Shaping a minibinder for an N-acetyltransferase domain

A phenylalanine on a target loop meets side chains from successive turns of the binder's first helix. The target is the N-acetyltransferase domain of a probable glutamine-hydrolyzing GMP synthase from Helicobacter hepaticus.

Target sequence: LSFDIFSHHKFPQMLTALLDLWEDSVQASHIFLTKQHIAEIRLEVKAALQSSQNIITATDKKDFLGFIGVEKNKIEMLFVASSVFRKGIGKALLKEALERYLKDYPYILVDCNEQNTQGLAFYKSLGFEKVGMSEKDSAGRDFPIVHLKVSKAILKKALE

Starting 91-residue minibinder: MKVLSKSQAKRALIVMELVYFGDPELMAFLKEKAKEDPLFKRGLEALTARYESGSEDFDPEEDGEGLTPEDTTRFMDRFDELREEFKRLKQ

Co-folded model of the target and the binder:
């Protein structure tokens, strides 16, 4: 699979495309979410994308394949199109994020829905470890969140 | 090649914005090729207009750049061909 990686500070033109990618990804990966929940969370993701300054995308000739958003030492968003799951795009996005935005932090954080077992497996394969859990998500919904952490050194080695 | 839907074409044009404006050497190469290809030149002008608008809602067909769905598909195919040519020349 051939793809390109771009980092961005100018993304208003991408907003709807990235939201549609996010929705495709979560419909396939977060099967515990109803259509109503996805509609509500889409507004939260829209606001997050509009406020984010550290977005990296993966693309082929015709479309976006995935994106990662980071702030400080935390991965805020990492989503891959369902058609290209498990083809190395998530690792490539995170590698670029590490090199560009995360390299100055001694550890990296990410939150993952407990019920997103594939997402948890992805992060654990890279050396992330559970350091806590919240019973509710950030909006108070009954979707538990696993708090994960990895050292920069371990993550860099896992991505090589 | 298939003619893309309006939605597919919009996303492909956004990707081409990233490619074109993110690589100054490619940009110069494509501008040179456009001098003798009027359809391709119009496509680059539409791409530039969309980039400069700063709006995801800009539609080249509706906003006066004059590209039909078929012309947009031809532009995209030519863009891809020239980008691959550029990559080969850089090797």
């Amino acid at each position: 699979l051939s793809f390109d990686i771009f980092s961005h500070h100018k993304f208003p033109q991408m907003l709807t495309a990235l939201l549609d990618l996010w929705e495709d990804s979560v419909q396939a990966s977060h099967i515990f979410l109803t259509k109503q929940h996805i509609a509500e969370i889409r507004l939260e993701v829209k606001a997050a994308l509009q406020s984010s300054q550290n977005i990296i995308t993966a693309t082929d000739k015709k479309d976006f394949l995935g994106f990662i958003g980071v702030e400080k030492n935390k991965i805020e968003m990492l989503f891959v199109a369902s058609s290209v799951f498990r083809k190395g795009i998530g690792k490539a996005l995170l590698k670029e994020a590490l090199e560009r935005y995360l390299k100055d932090y001694p550890y990296i954080l990410v939150d993952c829905n407990e019920q997103n077992t594939q997402g948890l497996a992805f992060y654990k394969s890279l050396g992330f470890e559970k350091v806590g859990m919240s019973e509710k998500d950030s909006a108070g919904r009954d979707f538990p969140i696993v708090h994960l952490k990895v050292s920069k050194a371990i993550l860099k080695k896992a991505l090589e | 090649m298939k003619v893309l839907s309006k939605s597919q074409a919009k996303r492909a044009l956004i990707v081409m914005e990233l490619v074109y404006f993110g690589d100054p050497e490619l940009m110069a190469f494509l501008k040179e090729k456009a001098k003798e290809d009027p359809l391709f030149k119009r496509g680059l002008e539409a791409l530039t207009a969309r980039y400069e608008s700063g709006s995801e809602d800009f539609d080249p067909e509706e906003d006066g750049e004059g590209l039909t769905p078929e012309d947009t598909t031809r532009f995209m195919d030519r863009f891809d061909e020239l980008r691959e040519e550029f990559k080969r020349l850089k090797q």

That phenylalanine is target Phe64. Every structure and binding effect here is computed, not measured. Edits always refer to the binder, and each candidate is built from and compared with the baseline, the best design so far.

Candidate 1 is V15K/Y51E/G54N. Val15, in helix 1, rests against target Thr59, Asp63 and Phe64; Tyr51, in helix 3, makes a backbone hydrogen bond to target Gln13; loop residue Gly54 grazes target Pro12 and Gln13. Under these edits, predicted binding is far worse. No reliable complex emerges. Burying new charges may be costly, but the effects cannot be separated.

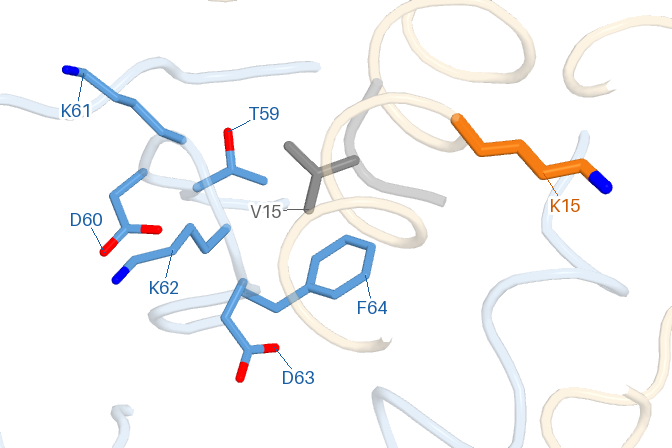
V15K overlaid on the earlier pose, with the old side chain gray, the new orange, and target Thr59 through Phe64 blue. Each close-up shows one of several predicted models, with close polar atoms joined by dashes; only those that persist from model to model count as bonds in the text.

Candidate 2 is I14T, in helix 1, where Ile14 contacts target Met14 and Phe64. The edit is expected to weaken the complex greatly. The binder's placement becomes uncertain, probably because a hydroxyl suits these nonpolar neighbors poorly.

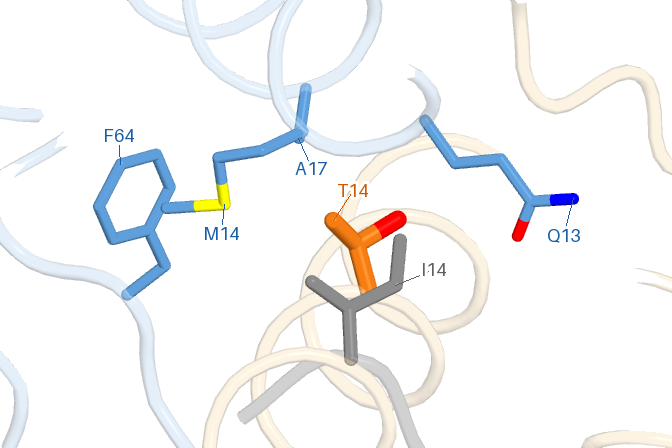
I14T with target Gln13, Met14, Ala17 and Phe64.

Candidate 3 is V15Y/L18M/S55D. Val15 meets the target's Phe64 loop, its helix neighbor Leu18 touches target Phe6, His8 and Phe64, and loop residue Ser55 brushes target Gln13. Taken together, the edits appear to disfavor binding in the model. No dependable pose shows why, though tyrosine could crowd the interface.

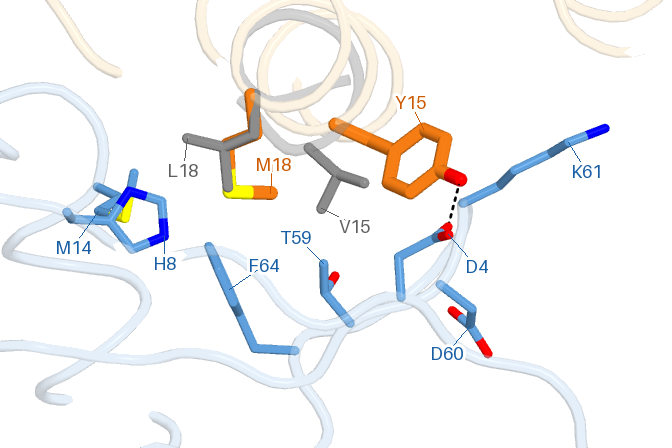
V15Y/L18M with target Asp4, His8, Met14, Thr59, Asp60, Lys61 and Phe64.

Candidate 4 is E17D, shortening a helix 1 glutamate that just reaches target Gln13. According to the prediction, it makes the binder much worse at holding the target. The new contacts are unresolved. Aspartate keeps the charge and favors helices less, which may unsettle this one.

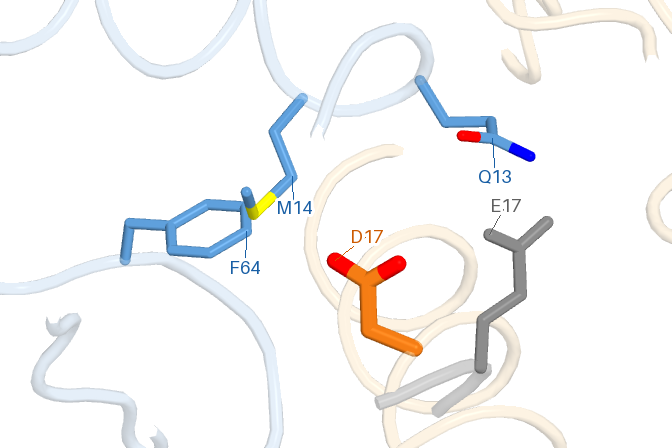
E17D overlaid on the earlier pose, with target Gln13, Met14 and Phe64.

Candidate 5 is R11L/L18K/R50L. Arg11, in helix 1, touches target Ala17 and pairs with target Asp63; Leu18 lies among the target's aromatic rings; Arg50, in helix 3, skims target Gln13. This form is predicted to perform far worse than the baseline. Its pose is uncertain, but removing a salt bridge and burying a lysine are both plausible costs.

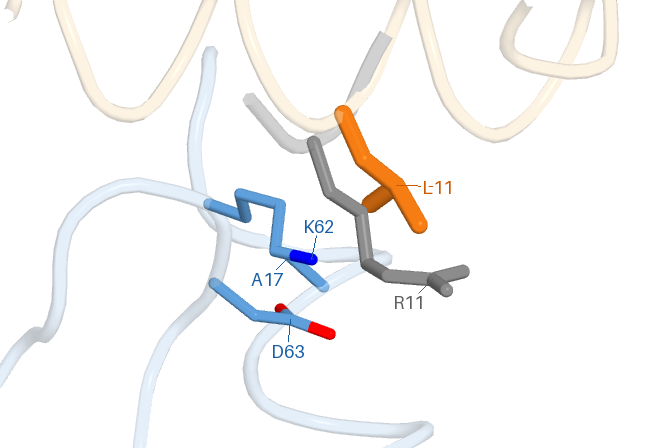
R11L overlaid on the earlier pose, with target Ala17, Lys62 and Asp63.

Candidate 6 is A12D. Ala12, in helix 1, nestles against target Lys62, their backbones hydrogen-bonded. Against the baseline, the edit likely loses heavily on computed binding. No clear arrangement results; perhaps so close an approach leaves no room for a carboxylate, even beside a lysine.

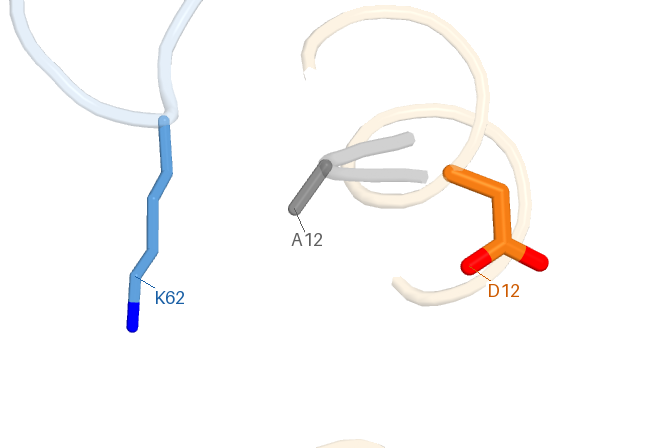
A12D with target Lys62.

Candidate 7 is G54H, at the loop glycine that grazes target Pro12 and Gln13. Under G54H, modelled binding is worse. The complex is poorly defined, and the loop may need glycine's small size or backbone freedom.

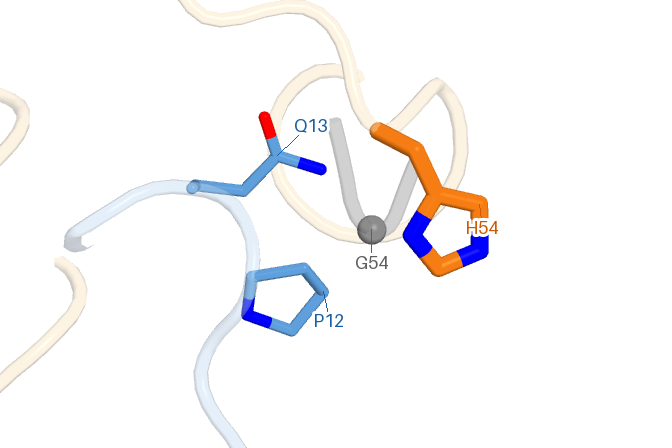
G54H with target Pro12 and Gln13.

Candidate 8 is E17T, again at the glutamate bordering target Gln13. It is expected to strengthen the complex greatly, and becomes the baseline. Thr17 now lies against target Phe11, binder Arg50 gains a backbone hydrogen bond to target Gln13, and binder Lys87 pairs with target Asp4. Since aspartate is also short, the benefit probably comes from offering the ring an uncharged, partly nonpolar surface.

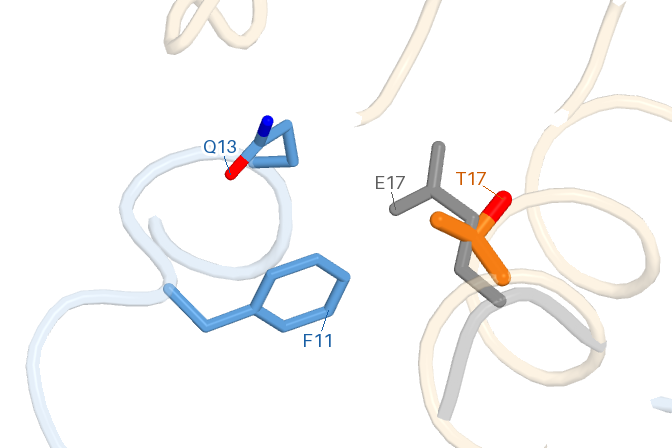
E17T with target Phe11 and Gln13.

Candidate 9 is S7K, at a helix 1 serine with no lasting target contact. Taken on its own, it appears binding-neutral in the prediction. Lysine finds no steady partner either, which likely explains the tie, and Ser7 stays.

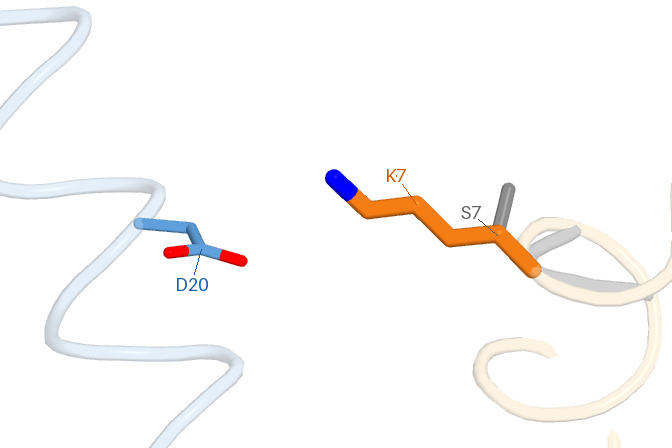
S7K with target Asp20.

Candidate 10 is R11M/V15Y/E56D. Arg11 now bridges target Asp20 and Asp63, Val15 meets target Thr59, Asp63 and Phe64, and loop residue Glu56 touches target Gln13 and Leu15 while hydrogen-bonding to target Thr16. According to the prediction, the binder becomes far worse at holding the target. Met11 forms neither salt bridge, Tyr15 reaches toward target Asp4 and Phe6, and Asp56 keeps its hydrogen bonds but leaves target Leu15. Lost charge pairing and altered packing may outweigh the added contacts.

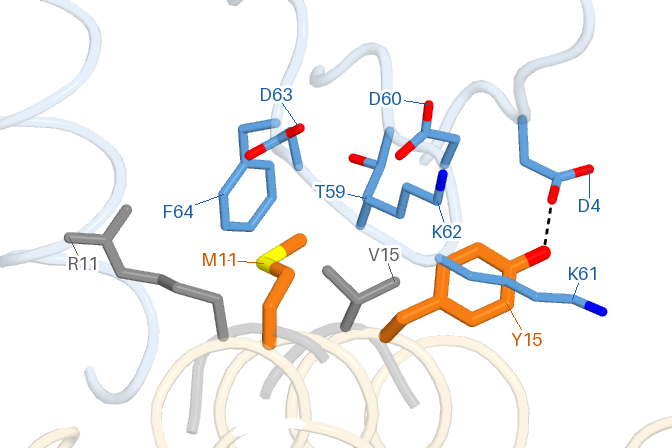
R11M/V15Y with target Asp4 and Thr59 through Phe64.

Candidate 11 is L18P, replacing a leucine surrounded by target Phe6, His8, Phe11 and Phe64. Against the target, this form is computed to perform worse than the baseline. Proline reaches only target Phe6, and binder Ile14 and Thr17 lose target Phe11. It probably underfills the site and distorts helix 1.

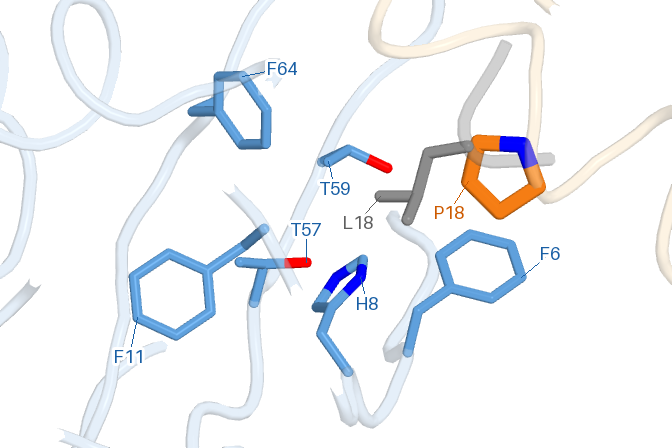
L18P with target Phe6, His8, Phe11, Thr57, Thr59 and Phe64.

Candidate 12 is Y51F. Tyr51 touches target Phe11 and makes a backbone hydrogen bond to target Gln13. Against the baseline, the edit likely loses by a wide margin on predicted binding. The ring contact survives but the bond does not, and binder Arg11 loses target Ala17 and Asp20. The hydroxyl may help position the binder, though the contacts do not show how.

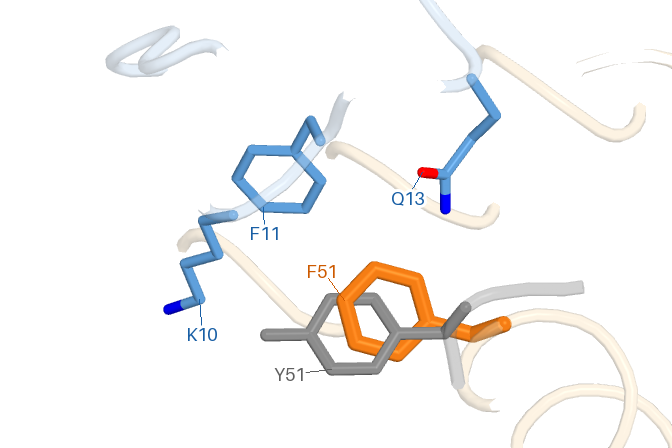
Y51F with target Lys10, Phe11 and Gln13.

Candidate 13 is I14V/G22N/R50L. Ile14 contacts target Phe11, Met14 and Phe64; Gly22, in helix 1, has no steady partner; Arg50 makes a backbone hydrogen bond to target Gln13. Under these edits, predicted binding is better, and all three carry forward. Val14 keeps its partners and adds target Gln13, Asn22 reaches target Phe6, and Leu50 leans on target Gln13 while retaining the bond. Broader packing may explain the gain, which no single edit can claim.

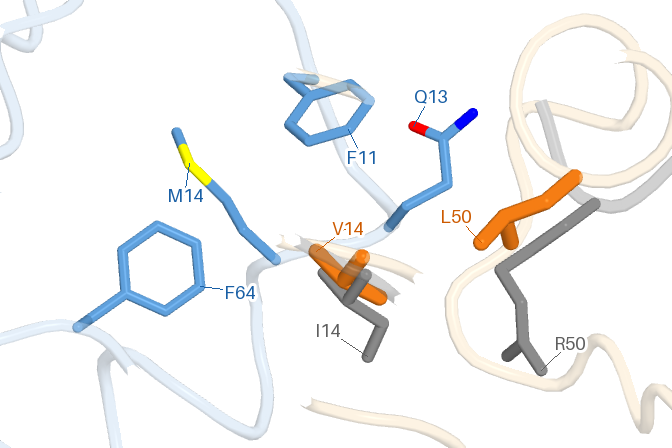
I14V/R50L with target Phe11, Gln13, Met14 and Phe64.

Candidate 14 is S55D alone, at the loop serine brushing target Gln13. It is expected to strengthen the complex, and joins the baseline. Asp55 still hardly meets the target, but binder Glu56 gains a salt bridge to target Lys46, while binder Arg11 loses its bridge to target Asp20. The benefit seems indirect, perhaps through loop shape or charge. Candidate 3 also contains this edit, so a losing combination does not condemn every member.

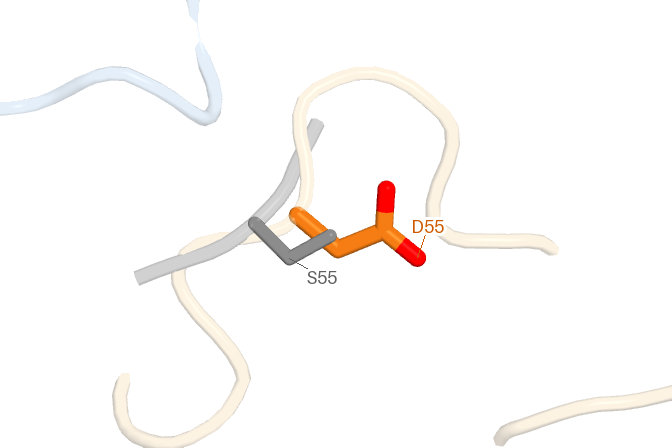
S55D, with no target residue close enough to draw.

Candidate 15 is M76Q, in helix 4, where methionine lies against target Lys62. Taken on its own, it appears to disfavor modelled binding. Glutamine hydrogen-bonds to the backbone of target Lys61, but binder Ala12 and Val15 lose target Lys62. Methionine's nonpolar chain may hold that loop against helix 1.

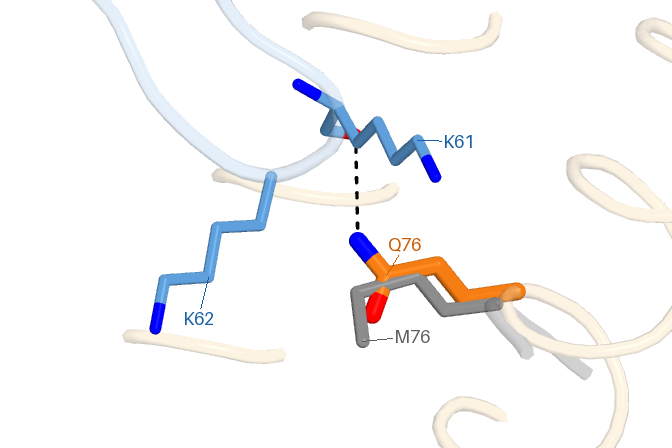
M76Q with target Lys61 and Lys62.

Candidate 16 is R11Y, replacing the arginine that touches target Ala17 and pairs with target Asp63. According to the prediction, it makes the binder much worse at holding the target. Tyrosine hydrogen-bonds to target Asp20, but the salt bridge disappears, as do the backbone hydrogen bonds of binder Ala12 and Tyr51. Arginine probably helps align the wider interface.

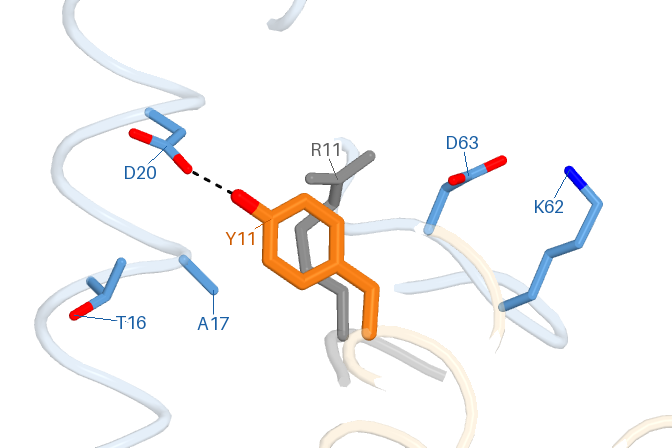
R11Y with target Thr16, Ala17, Asp20, Lys62 and Asp63.

Candidate 17 is R11K/L50G/D57G. Arg11 pairs with target Asp63, Leu50 leans on target Gln13, and loop residue Asp57 hydrogen-bonds to target Thr16. Against the baseline, this set likely loses heavily on computed binding. Lys11 pairs with target Asp20 instead, Gly50 keeps only the backbone hydrogen bond, and Gly57 has no lasting contact. Binder Met76 and Asp80 also release target Lys62 and Lys61. Any of these changes could contribute.

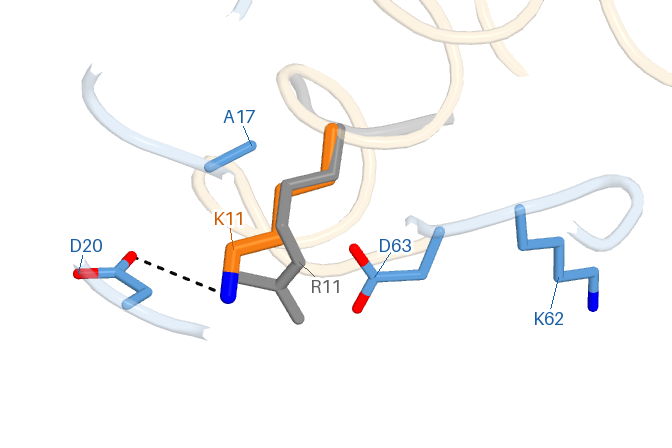
R11K with target Ala17, Asp20, Lys62 and Asp63.

The best design is candidate 14, carrying I14V/E17T/G22N/R50L/S55D. It is predicted to bind far better than the start, with a confidently modelled interface.

Final sequence: MKVLSKSQAKRALVVMTLVYFNDPELMAFLKEKAKEDPLFKRGLEALTALYESGDEDFDPEEDGEGLTPEDTTRFMDRFDELREEFKRLKQ

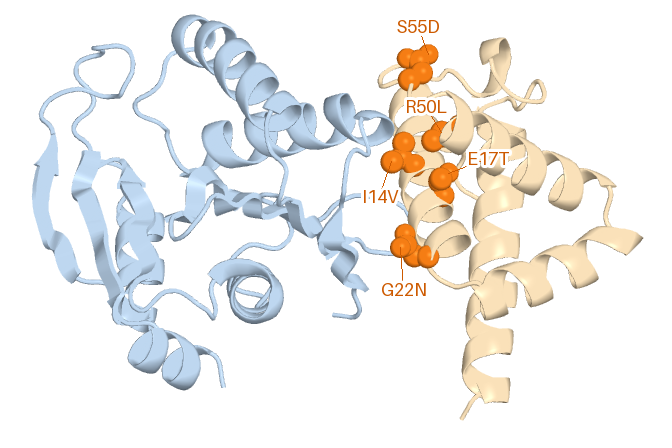
The final complex, with the target pale blue, the binder pale orange, and side chains that differ from the start as orange spheres.

The predictions favor a compact, mostly nonpolar face on binder helix 1: Val14, Val15 and Leu18 around target Phe64, uncharged Thr17 against target Phe11, and small Ala12 beside target Lys62. Around this core, they favor binder Arg11 paired with target Asp63, Met76 against target Lys62, tyrosine at 51 near target Gln13, and an acidic loop at 55 to 57 near target Thr16 and Lys46. They disfavor aspartate at binder positions 12 and 17, polar replacements at 14 and 76, proline at 18, histidine at 54, and giving up either Arg11 or the Tyr51 hydroxyl.